The starting design was a nanobody directed against the transcription factor Pcc1 from Candidatus Woesearchaeota. Its complexes, and every effect on binding described here, were predicted from structure and not measured.

Target sequence, possibly a single domain of the protein: MNYSVCVNAPFVEMLDTFKQEKLGGQRCDVVIKKDDDRLVFEVTAADSIALRATLNAITKLFTVCEKGNKL

Starting nanobody sequence: QVQLVESGGGLVQAGGSLRLACIASGRDFGSYPMAWFRQAPGKEREFVAAIGRMGSNPYYGESVKGRFTISRDNAKNTVYLQMNRLKPEDTAVYFCAALNTLVEGDIRPSDAAFWGQGTQVTVSS

Here is the predicted structure of the unmutated complex.
């Protein structure tokens, strides 16, 4: 059984930066889609531990993007 | 570091089929999305197909959609490209690549972290 989560973020201009990150791992896939002015992160994880770790990594990047926009 | 070796290329008549394999050595094969690219003479490398780490969510270039199937076997450190109903336009050197992240609709050669050396596929009319 796989977990599935879809995360929308407003950082479309940061796509090339996110491409350089190794998001996910052996038990979790991340696919990024561009949808107009948003990025959509489709996360599929084999278990809850892999899901949490991957979502934490993604949201940590969102925090960096938010701080960069304030500067 | 990941080393990638392609095999299965050759000469085939139009309408025929070939199956390419890409065998990875080194650590962490399962931690990379994998892709196939191809390069025809005088052209730049173009995206063919990609697949996620867990062997799901295959993505295809429009020119091969419905004819090619990408799959992977992480126990064998291998990714495959099944090519059916081949056309002369499919003639190219086919390269296996490991990617950092999959972006639907925007997979470029510059996104590859590691490349294989390529295998020639020639489709005669």
């Amino acid at each position: 059984m796989n977990y599935s989560v879809c995360v929308n973020a407003p950082f479309v201009e940061m796509l090339d930066t996110f491409k350089q990150e190794k998001l996910g791992g052996q038990r979790c896939d991340v696919v990024i889609k561009k949808d107009d002015d948003r990025l959509v992160f489709e996360v599929t994880a084999a278990d809850s531990i892999a899901l949490r770790a991957t979502l934490n990594a993604i949201t940590k990047l969102f925090t960096v993007c938010e701080k960069g926009n304030k500067l | 570091q990941v080393q990638l070796v392609e095999s299965g290329g050759g000469l085939v008549q139009a309408g025929g089929s070939l199956r390419l394999a890409c065998i990875a050595s080194g650590r962490d094969f399962g931690s990379y999305p994998m892709a196939w690219f191809r390069q025809a003479p005088g052209k730049e490398r173009e995206f063919v197909a990609a697949i996620g780490r867990m062997g799901s969510n295959p993505y295809y270039g429009e020119s091969v959609k419905g004819r090619f199937t990408i799959s992977r076997d992480n126990a064998k450190n291998t990714v495959y490209l099944q090519m059916n109903r081949l056309k002369p336009e499919d003639t190219a050197v086919y390269f296996c690549a490991a990617l950092n992240t999959l972006v639907e609709g925007d997979i470029r050669p510059s996104d590859a972290a590691f490349w294989g050396q390529g295998t020639q596929v020639t489709v005669s009319s």

Residues are numbered sequentially along each chain, not by an antibody scheme. The nanobody lay across a helix, a loop and a strand of the target. From CDR1, Ser31 and Tyr32 met the target's loop at Lys22. From CDR2, Arg53 and Met54 engaged the start of the strand around target Asp29. CDR3 continued along that strand, with Leu102 and Glu104 hydrogen-bonding backbone to backbone with target Ile32, and Val103 lying between Ile32 and the helix. The binder's Glu104 also formed a salt bridge with target Lys33, as its Asp106 and Asp111 did with target Lys19.

The first candidate, R53K in CDR2, was predicted to bind the target better. Arginine had formed a salt bridge with target Asp29 and a hydrogen bond to the backbone of Leu23. Lysine gave up the salt bridge but bonded to the backbones of both Leu23 and Gly25, and binder Asn100 gained contact with target Lys22. A compact ammonium group may suit this loop's carbonyls better than a broad guanidinium. This became the working design.

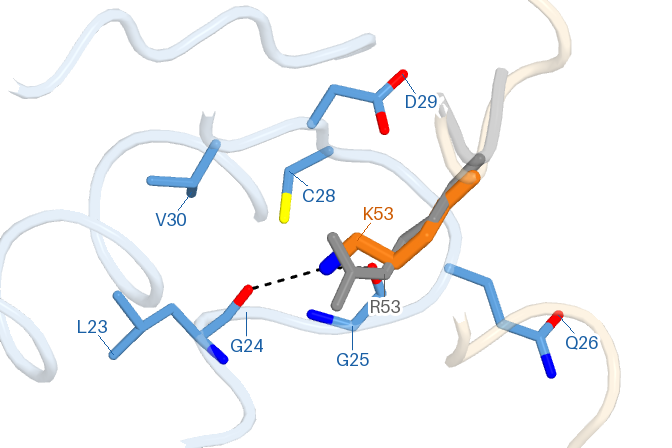
R53K beside target Leu23, Gly25 and Asp29, with the old side chain gray, the new one orange and target residues blue. Dashes in these pictures mark polar contacts in a single prediction; only those that persist from model to model count as bonds in the text.

The predicted effect of combining S31N, T101V, S110A and A113P was stronger binding. In CDR3, Thr101 had hydrogen-bonded to the backbone of target Glu21. Valine, similar in shape but nonpolar, lost that bond and added target Val30 to its contacts with Lys19 and Ile32, plausibly suiting these greasy surroundings. Asn31 settled against target Gln26, which serine had only grazed, while positions 110 and 113 stayed clear of the target. Credit could not be divided, and all four substitutions were kept.

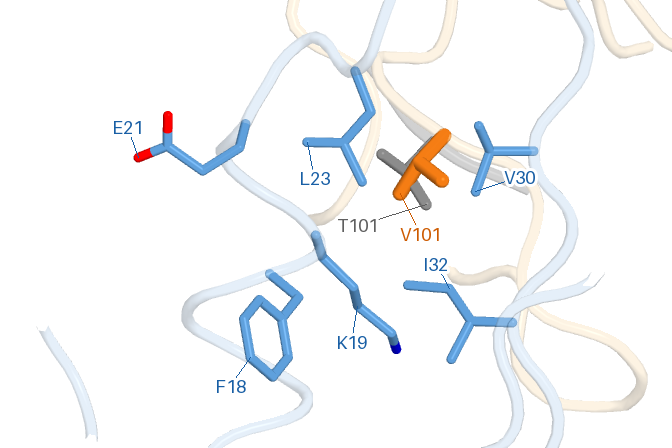
T101V among target Lys19, Glu21, Val30 and Ile32.

Placed in the working design, G30F, Y32N, G52N and L102I shifted predicted binding favorably. Gly52 had scarcely reached target Asp29, whereas asparagine rested against it and hydrogen-bonded to the backbone of Val30. That bond may explain the gain, since the other changes added no contacts. Phe30 remained marginal, Asn32 drew away from target Lys22, and Ile102 kept its backbone pairing but lost contact with target Val31. Binder Lys53, Asn57 and Asp106 also shed contacts. The whole set was carried forward.

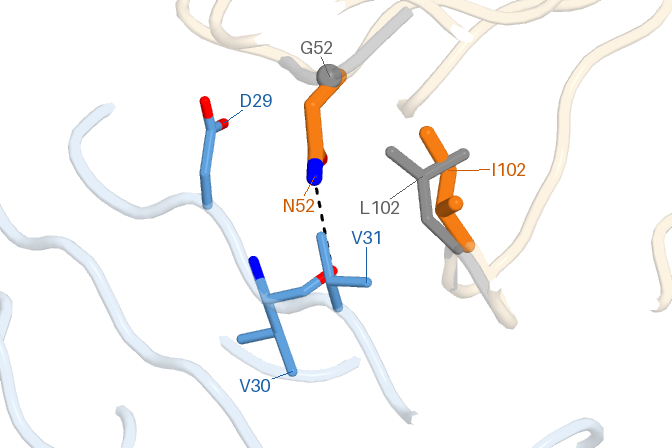
L102I and G52N along target Asp29, Val30 and Val31.

The candidate with G55S, N100V, I102R and D106H was expected to bind far worse. It gave no reliable model of the complex, so its contacts could not be read. Valine could not reproduce Asn100's side-chain hydrogen bonding near target Lys19, and histidine lacked the negative charge with which Asp106 had paired with that lysine. Either loss may have contributed, and the working design was retained.

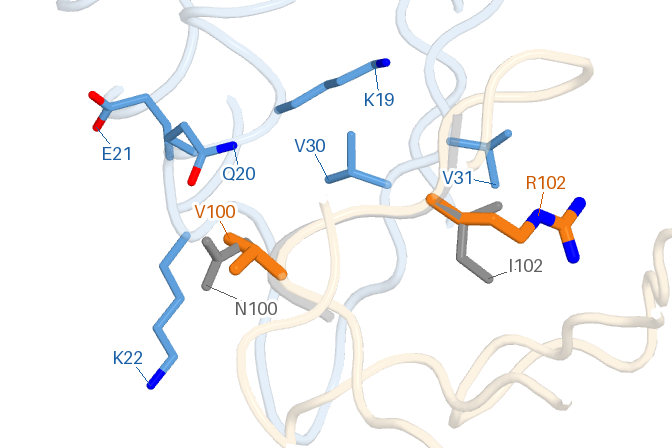
N100V and I102R near target Lys19 to Lys22, Val30 and Val31.

The predicted effect of N31D, N52G, K53R and S56A was weaker binding, and the set was dropped. Asp31 gained a salt bridge to target Lys22, but Gly52 lost the bond to target Val30, and Ala56 lost serine's bond to target Asp29. In the working design, Lys53 had bonded to the target backbone at Leu23, Gly24, Gly25 and Cys28, and arginine kept only the bond to Leu23. The new charge pair apparently could not repay these CDR2 losses.

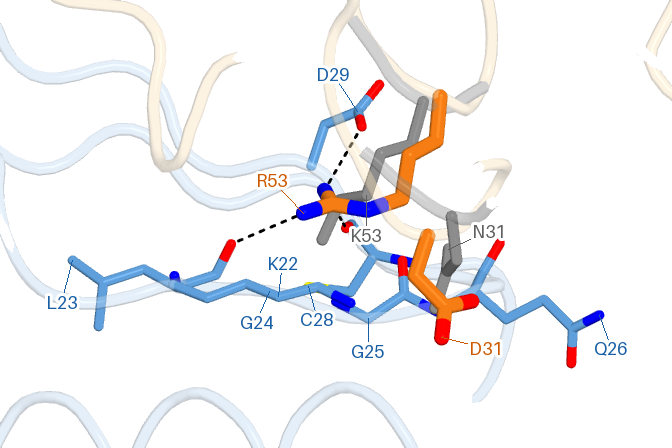
K53R and N31D beside the target stretch from Lys22 to Asp29.

Introducing N100E, V101D, I102L and E104Q into CDR3 shifted predicted binding very unfavorably. No dependable binding mode emerged, and the candidate was rejected. Aspartate put a charge where Val101 had met target Val30 and Ile32, glutamate replaced a hydrogen-bond donor at 100, and glutamine removed the charge facing target Lys33. Leu102, already present in the starting design, was the least suspicious change.

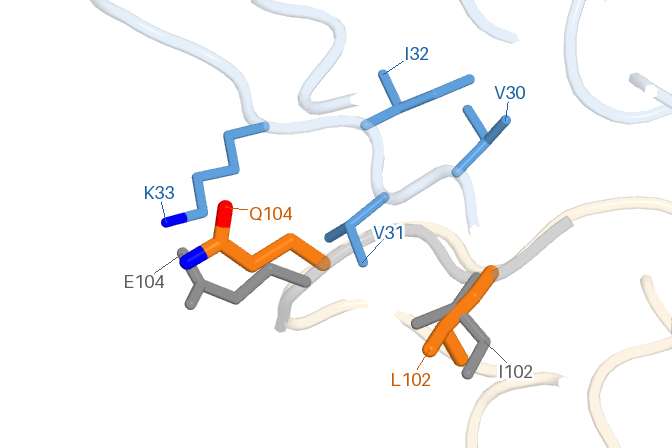
E104Q and I102L near target Val30 to Lys33, with the variant laid onto the earlier design's pose.

The N32F variant was predicted to bind about as well as the working design. Phenylalanine leaned against target Lys22, which asparagine had only brushed. An aromatic ring can cover the hydrocarbon part of a lysine, but this CDR1 contact seemed to be worth little, and Asn32 stayed.

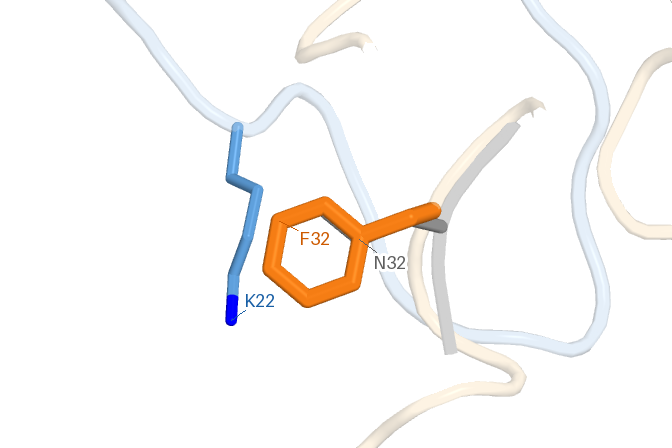
N32F next to target Lys22.

The modelled effect of N32E, N52Y, V101M and I102W was much weaker binding. This candidate could not be placed on the target with any certainty. Larger side chains had replaced binder Asn52, Val101 and Ile102, all of which lay along the target strand, so crowding was a reasonable but unconfirmed explanation. None was adopted.

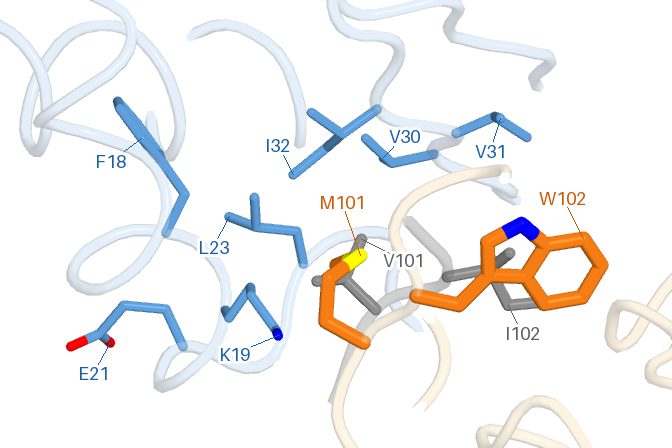
V101M and I102W near target Lys19, Val30, Val31 and Ile32.

Together, F30K, K53I, Y59P and N100R shifted predicted binding unfavorably. Ile53 touched target Gly25 and Gln26, but its hydrocarbon side chain could not replace lysine's hydrogen bonds to the loop. Arg100 bonded to the backbone of target Gln20 instead of Lys19 and lost Lys22, while Pro59 gave up a faint contact with target Val31. Gains elsewhere, including Lys30 against target Gln26, apparently fell short, and the working design stood.

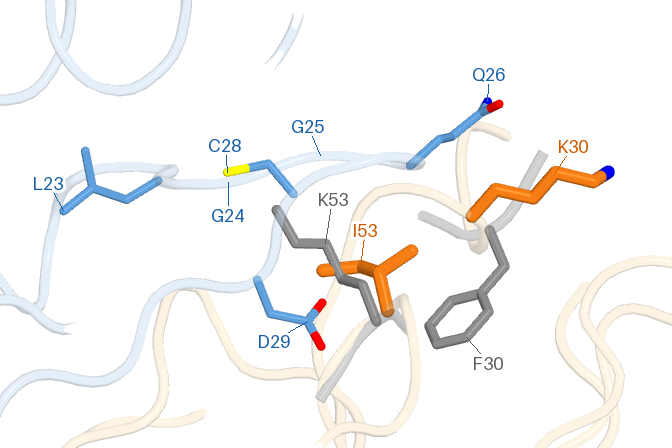
K53I and F30K beside target Leu23, Gly25, Gln26 and Asp29.

The N31L variant was predicted to bind about equally well. Asparagine had hydrogen-bonded to the backbone of target Gln26, whereas leucine lay against Gly25 and Gln26. Polar and nonpolar contacts seemed interchangeable at this CDR1 position, and the substitution was not taken up.

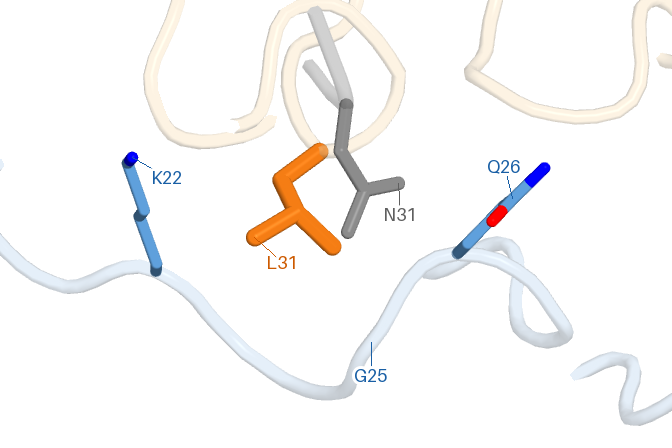
N31L near target Lys22, Gly25 and Gln26.

The computed effect of D111Q, in CDR3, was much weaker binding. Glutamine still touched target Lys19 but could not form aspartate's salt bridge. Binder Asn100 also moved its hydrogen bond from the backbone of Lys19 to that of Gln20, and Ser56 lost its bond to target Asp29. Because this substitution was made alone, it pointed directly to Asp111, whose charge probably held CDR3 against the helix. Aspartate was kept.

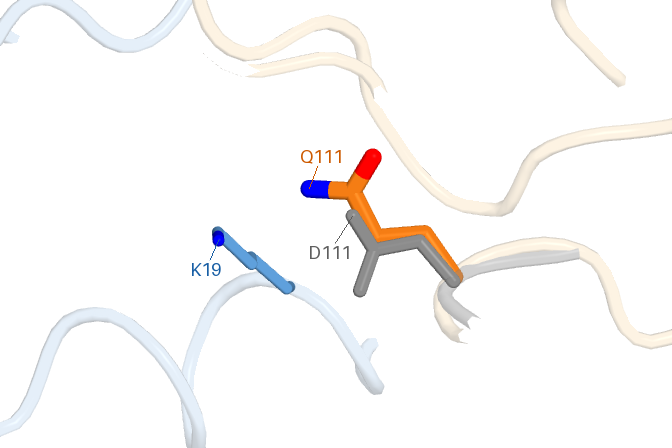
D111Q facing target Lys19.

Adding F30P, N52D, V101T and E104R moved predicted binding in the unfavorable direction. Asp52 lost the bond to target Val30 and set a negative charge beside Asp29. Arg104 found a salt bridge with target Glu42 but now faced Lys33 with a like charge. Thr101 traded target Val30 for its earlier bond to Glu21, Pro30 met target Gln26, and binder Asp106 lost its salt bridge. Repulsion plausibly outweighed the gains, and the set was discarded.

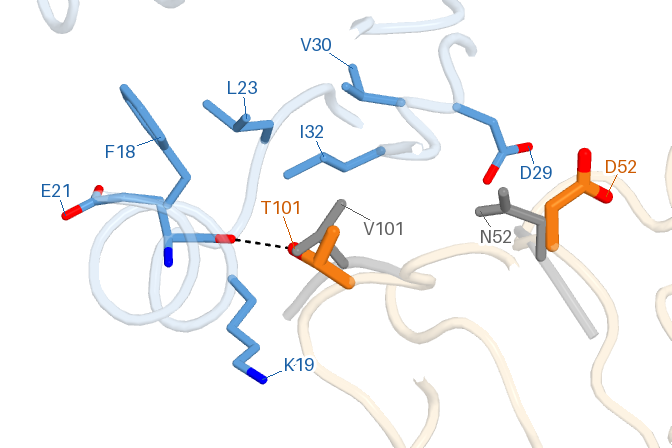
V101T and N52D near target Glu21, Asp29, Val30 and Ile32.

The variant carrying N52D, G55Y, S56V and N100G was expected to bind far worse. Tyr55 reached target Asn2 and Thr44, but Asp52 again confronted target Asp29, and Val56 could not hydrogen-bond to it as serine had. Gly100 gave up all of asparagine's contacts from target Lys19 to Lys22. New contacts at the rim seemed a poor exchange for these, so the working design remained.

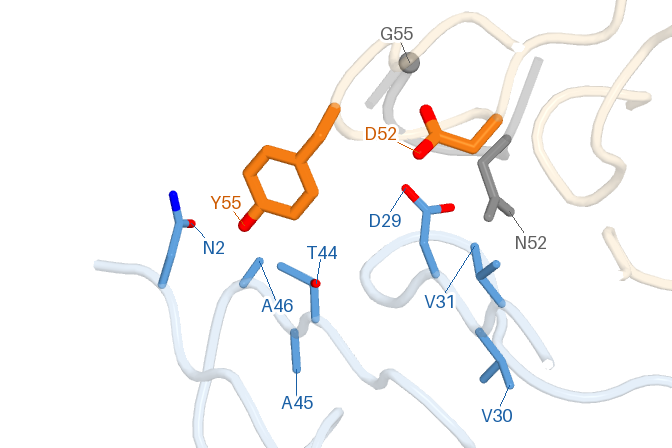
G55Y and N52D near target Asn2, Asp29, Val30 and Thr44.

The expected effect of N32E, N52H, Y59M and D106N was far weaker binding, and none was kept. Glu32 formed a salt bridge with target Lys22, while Asn106 reduced the salt bridge with Lys19 to a hydrogen bond. His52 touched target Asp29 and Val31 without bonding to Val30, and Met59 made no lasting contact. As with N31D, pairing with Lys22 did not appear to offset losses elsewhere.

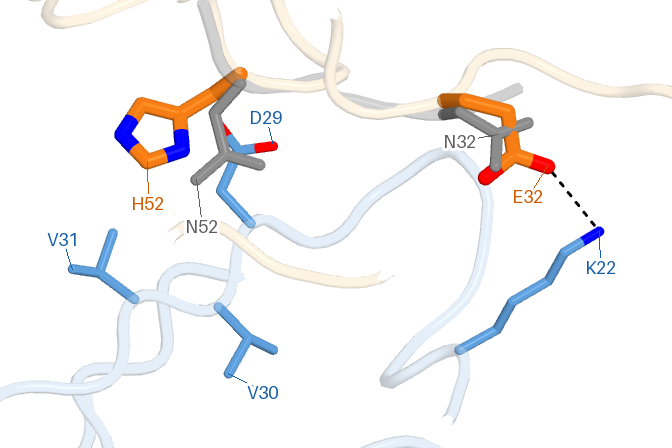
N52H and N32E near target Lys22, Asp29, Val30 and Val31.

G55Q, placed in the working design, left predicted binding about where it was. Glutamine, like glycine, only skimmed target Asp29, although neighboring Met54 gained contact with target Ala46. This CDR2 position seemed to have room for a side chain but little use for this one. Glycine stayed.

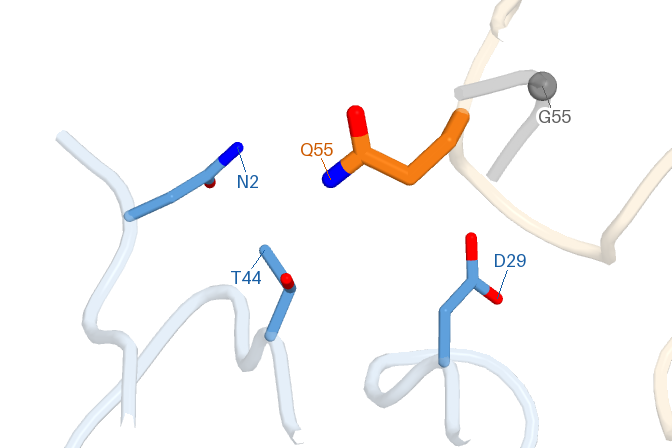
G55Q near target Asn2, Asp29 and Thr44.

The candidate combining N52L, K53R, S56L and V103H was predicted to bind far worse, and it yielded no trustworthy complex. The leucines removed polar groups that had bonded to target Val30 and Asp29, and arginine displaced the lysine at the loop. Histidine put a polar ring where Val103 had nestled against target Leu15, Lys19 and Ile32. No single cause could be separated, and the set was rejected.

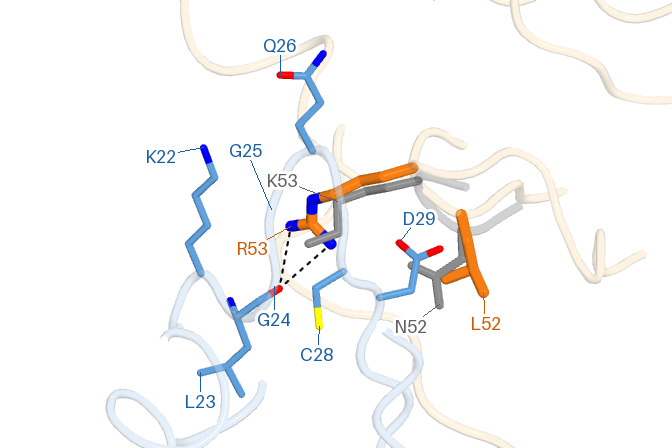
K53R and N52L beside the target stretch from Lys22 to Asp29.

The predicted effect of N31S was neither stronger nor weaker binding. Serine hydrogen-bonded to target Lys22, where asparagine had bonded to the backbone of Gln26. Asn31 was retained, but this neutral reversal suggested that S31N had contributed little to the earlier gain it accompanied.

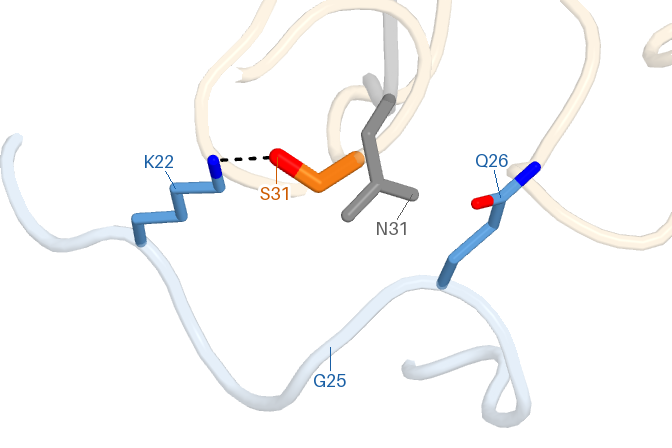
N31S near target Lys22, Gly25 and Gln26.

Made together, N52E, S56K, Y59L and E104D shifted predicted binding strongly for the worse. Glu52 brought a like charge to target Asp29 and lost the Val30 bond. Lys56 failed to pair with Asp29, merely grazing target Asn2, and Leu59 fell out of contact. Asp104 preserved the backbone pairing with target Ile32 but lost the salt bridge to Lys33, presumably because it was shorter than glutamate. The working design was unchanged.

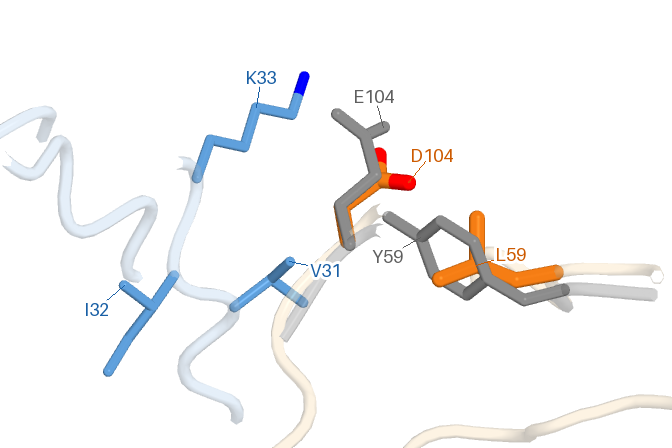
E104D and Y59L near target Val31, Ile32 and Lys33.

The best design overall was therefore the third candidate, carrying G30F, S31N, Y32N, G52N, R53K, T101V, L102I, S110A and A113P. Its interface was modelled with confidence, and it was predicted to bind far better than the starting design.

Final nanobody sequence: QVQLVESGGGLVQAGGSLRLACIASGRDFFNNPMAWFRQAPGKEREFVAAINKMGSNPYYGESVKGRFTISRDNAKNTVYLQMNRLKPEDTAVYFCAALNVIVEGDIRPADAPFWGQGTQVTVSS

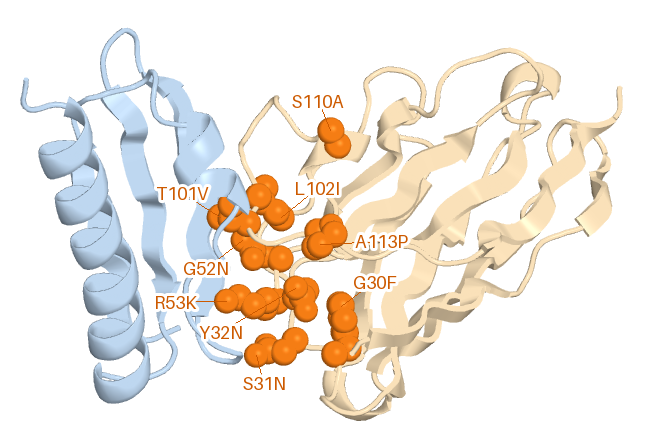
The whole final complex, with the target pale blue, the binder pale orange and side chains that differ from the start as orange spheres.

The predictions favored a binder that followed the target's strand while holding its loop and helix. The clearest evidence, from single substitutions, supported lysine over arginine at 53 for the loop backbone and a negative charge at 111 for target Lys19. Grouped substitutions suggested the value of Asn52 at the backbone of target Val30, Ser56 at Asp29, Asn100 at the end of the helix, Asp106 at Lys19, and the reach of Glu104 to Lys33. The favored design also kept Met54 against the strands, backbone pairing from positions 102 and 104, and small nonpolar side chains at 101 and 103 beside target Ile32.

Binder positions 31, 32 and 55 tolerated the single changes tried but gained nothing from them. The predictions argued against neutralizing Asp111 and, less directly, against acids at 52 beside target Asp29, a positive charge at 104, and added charge or bulk at 101 to 103.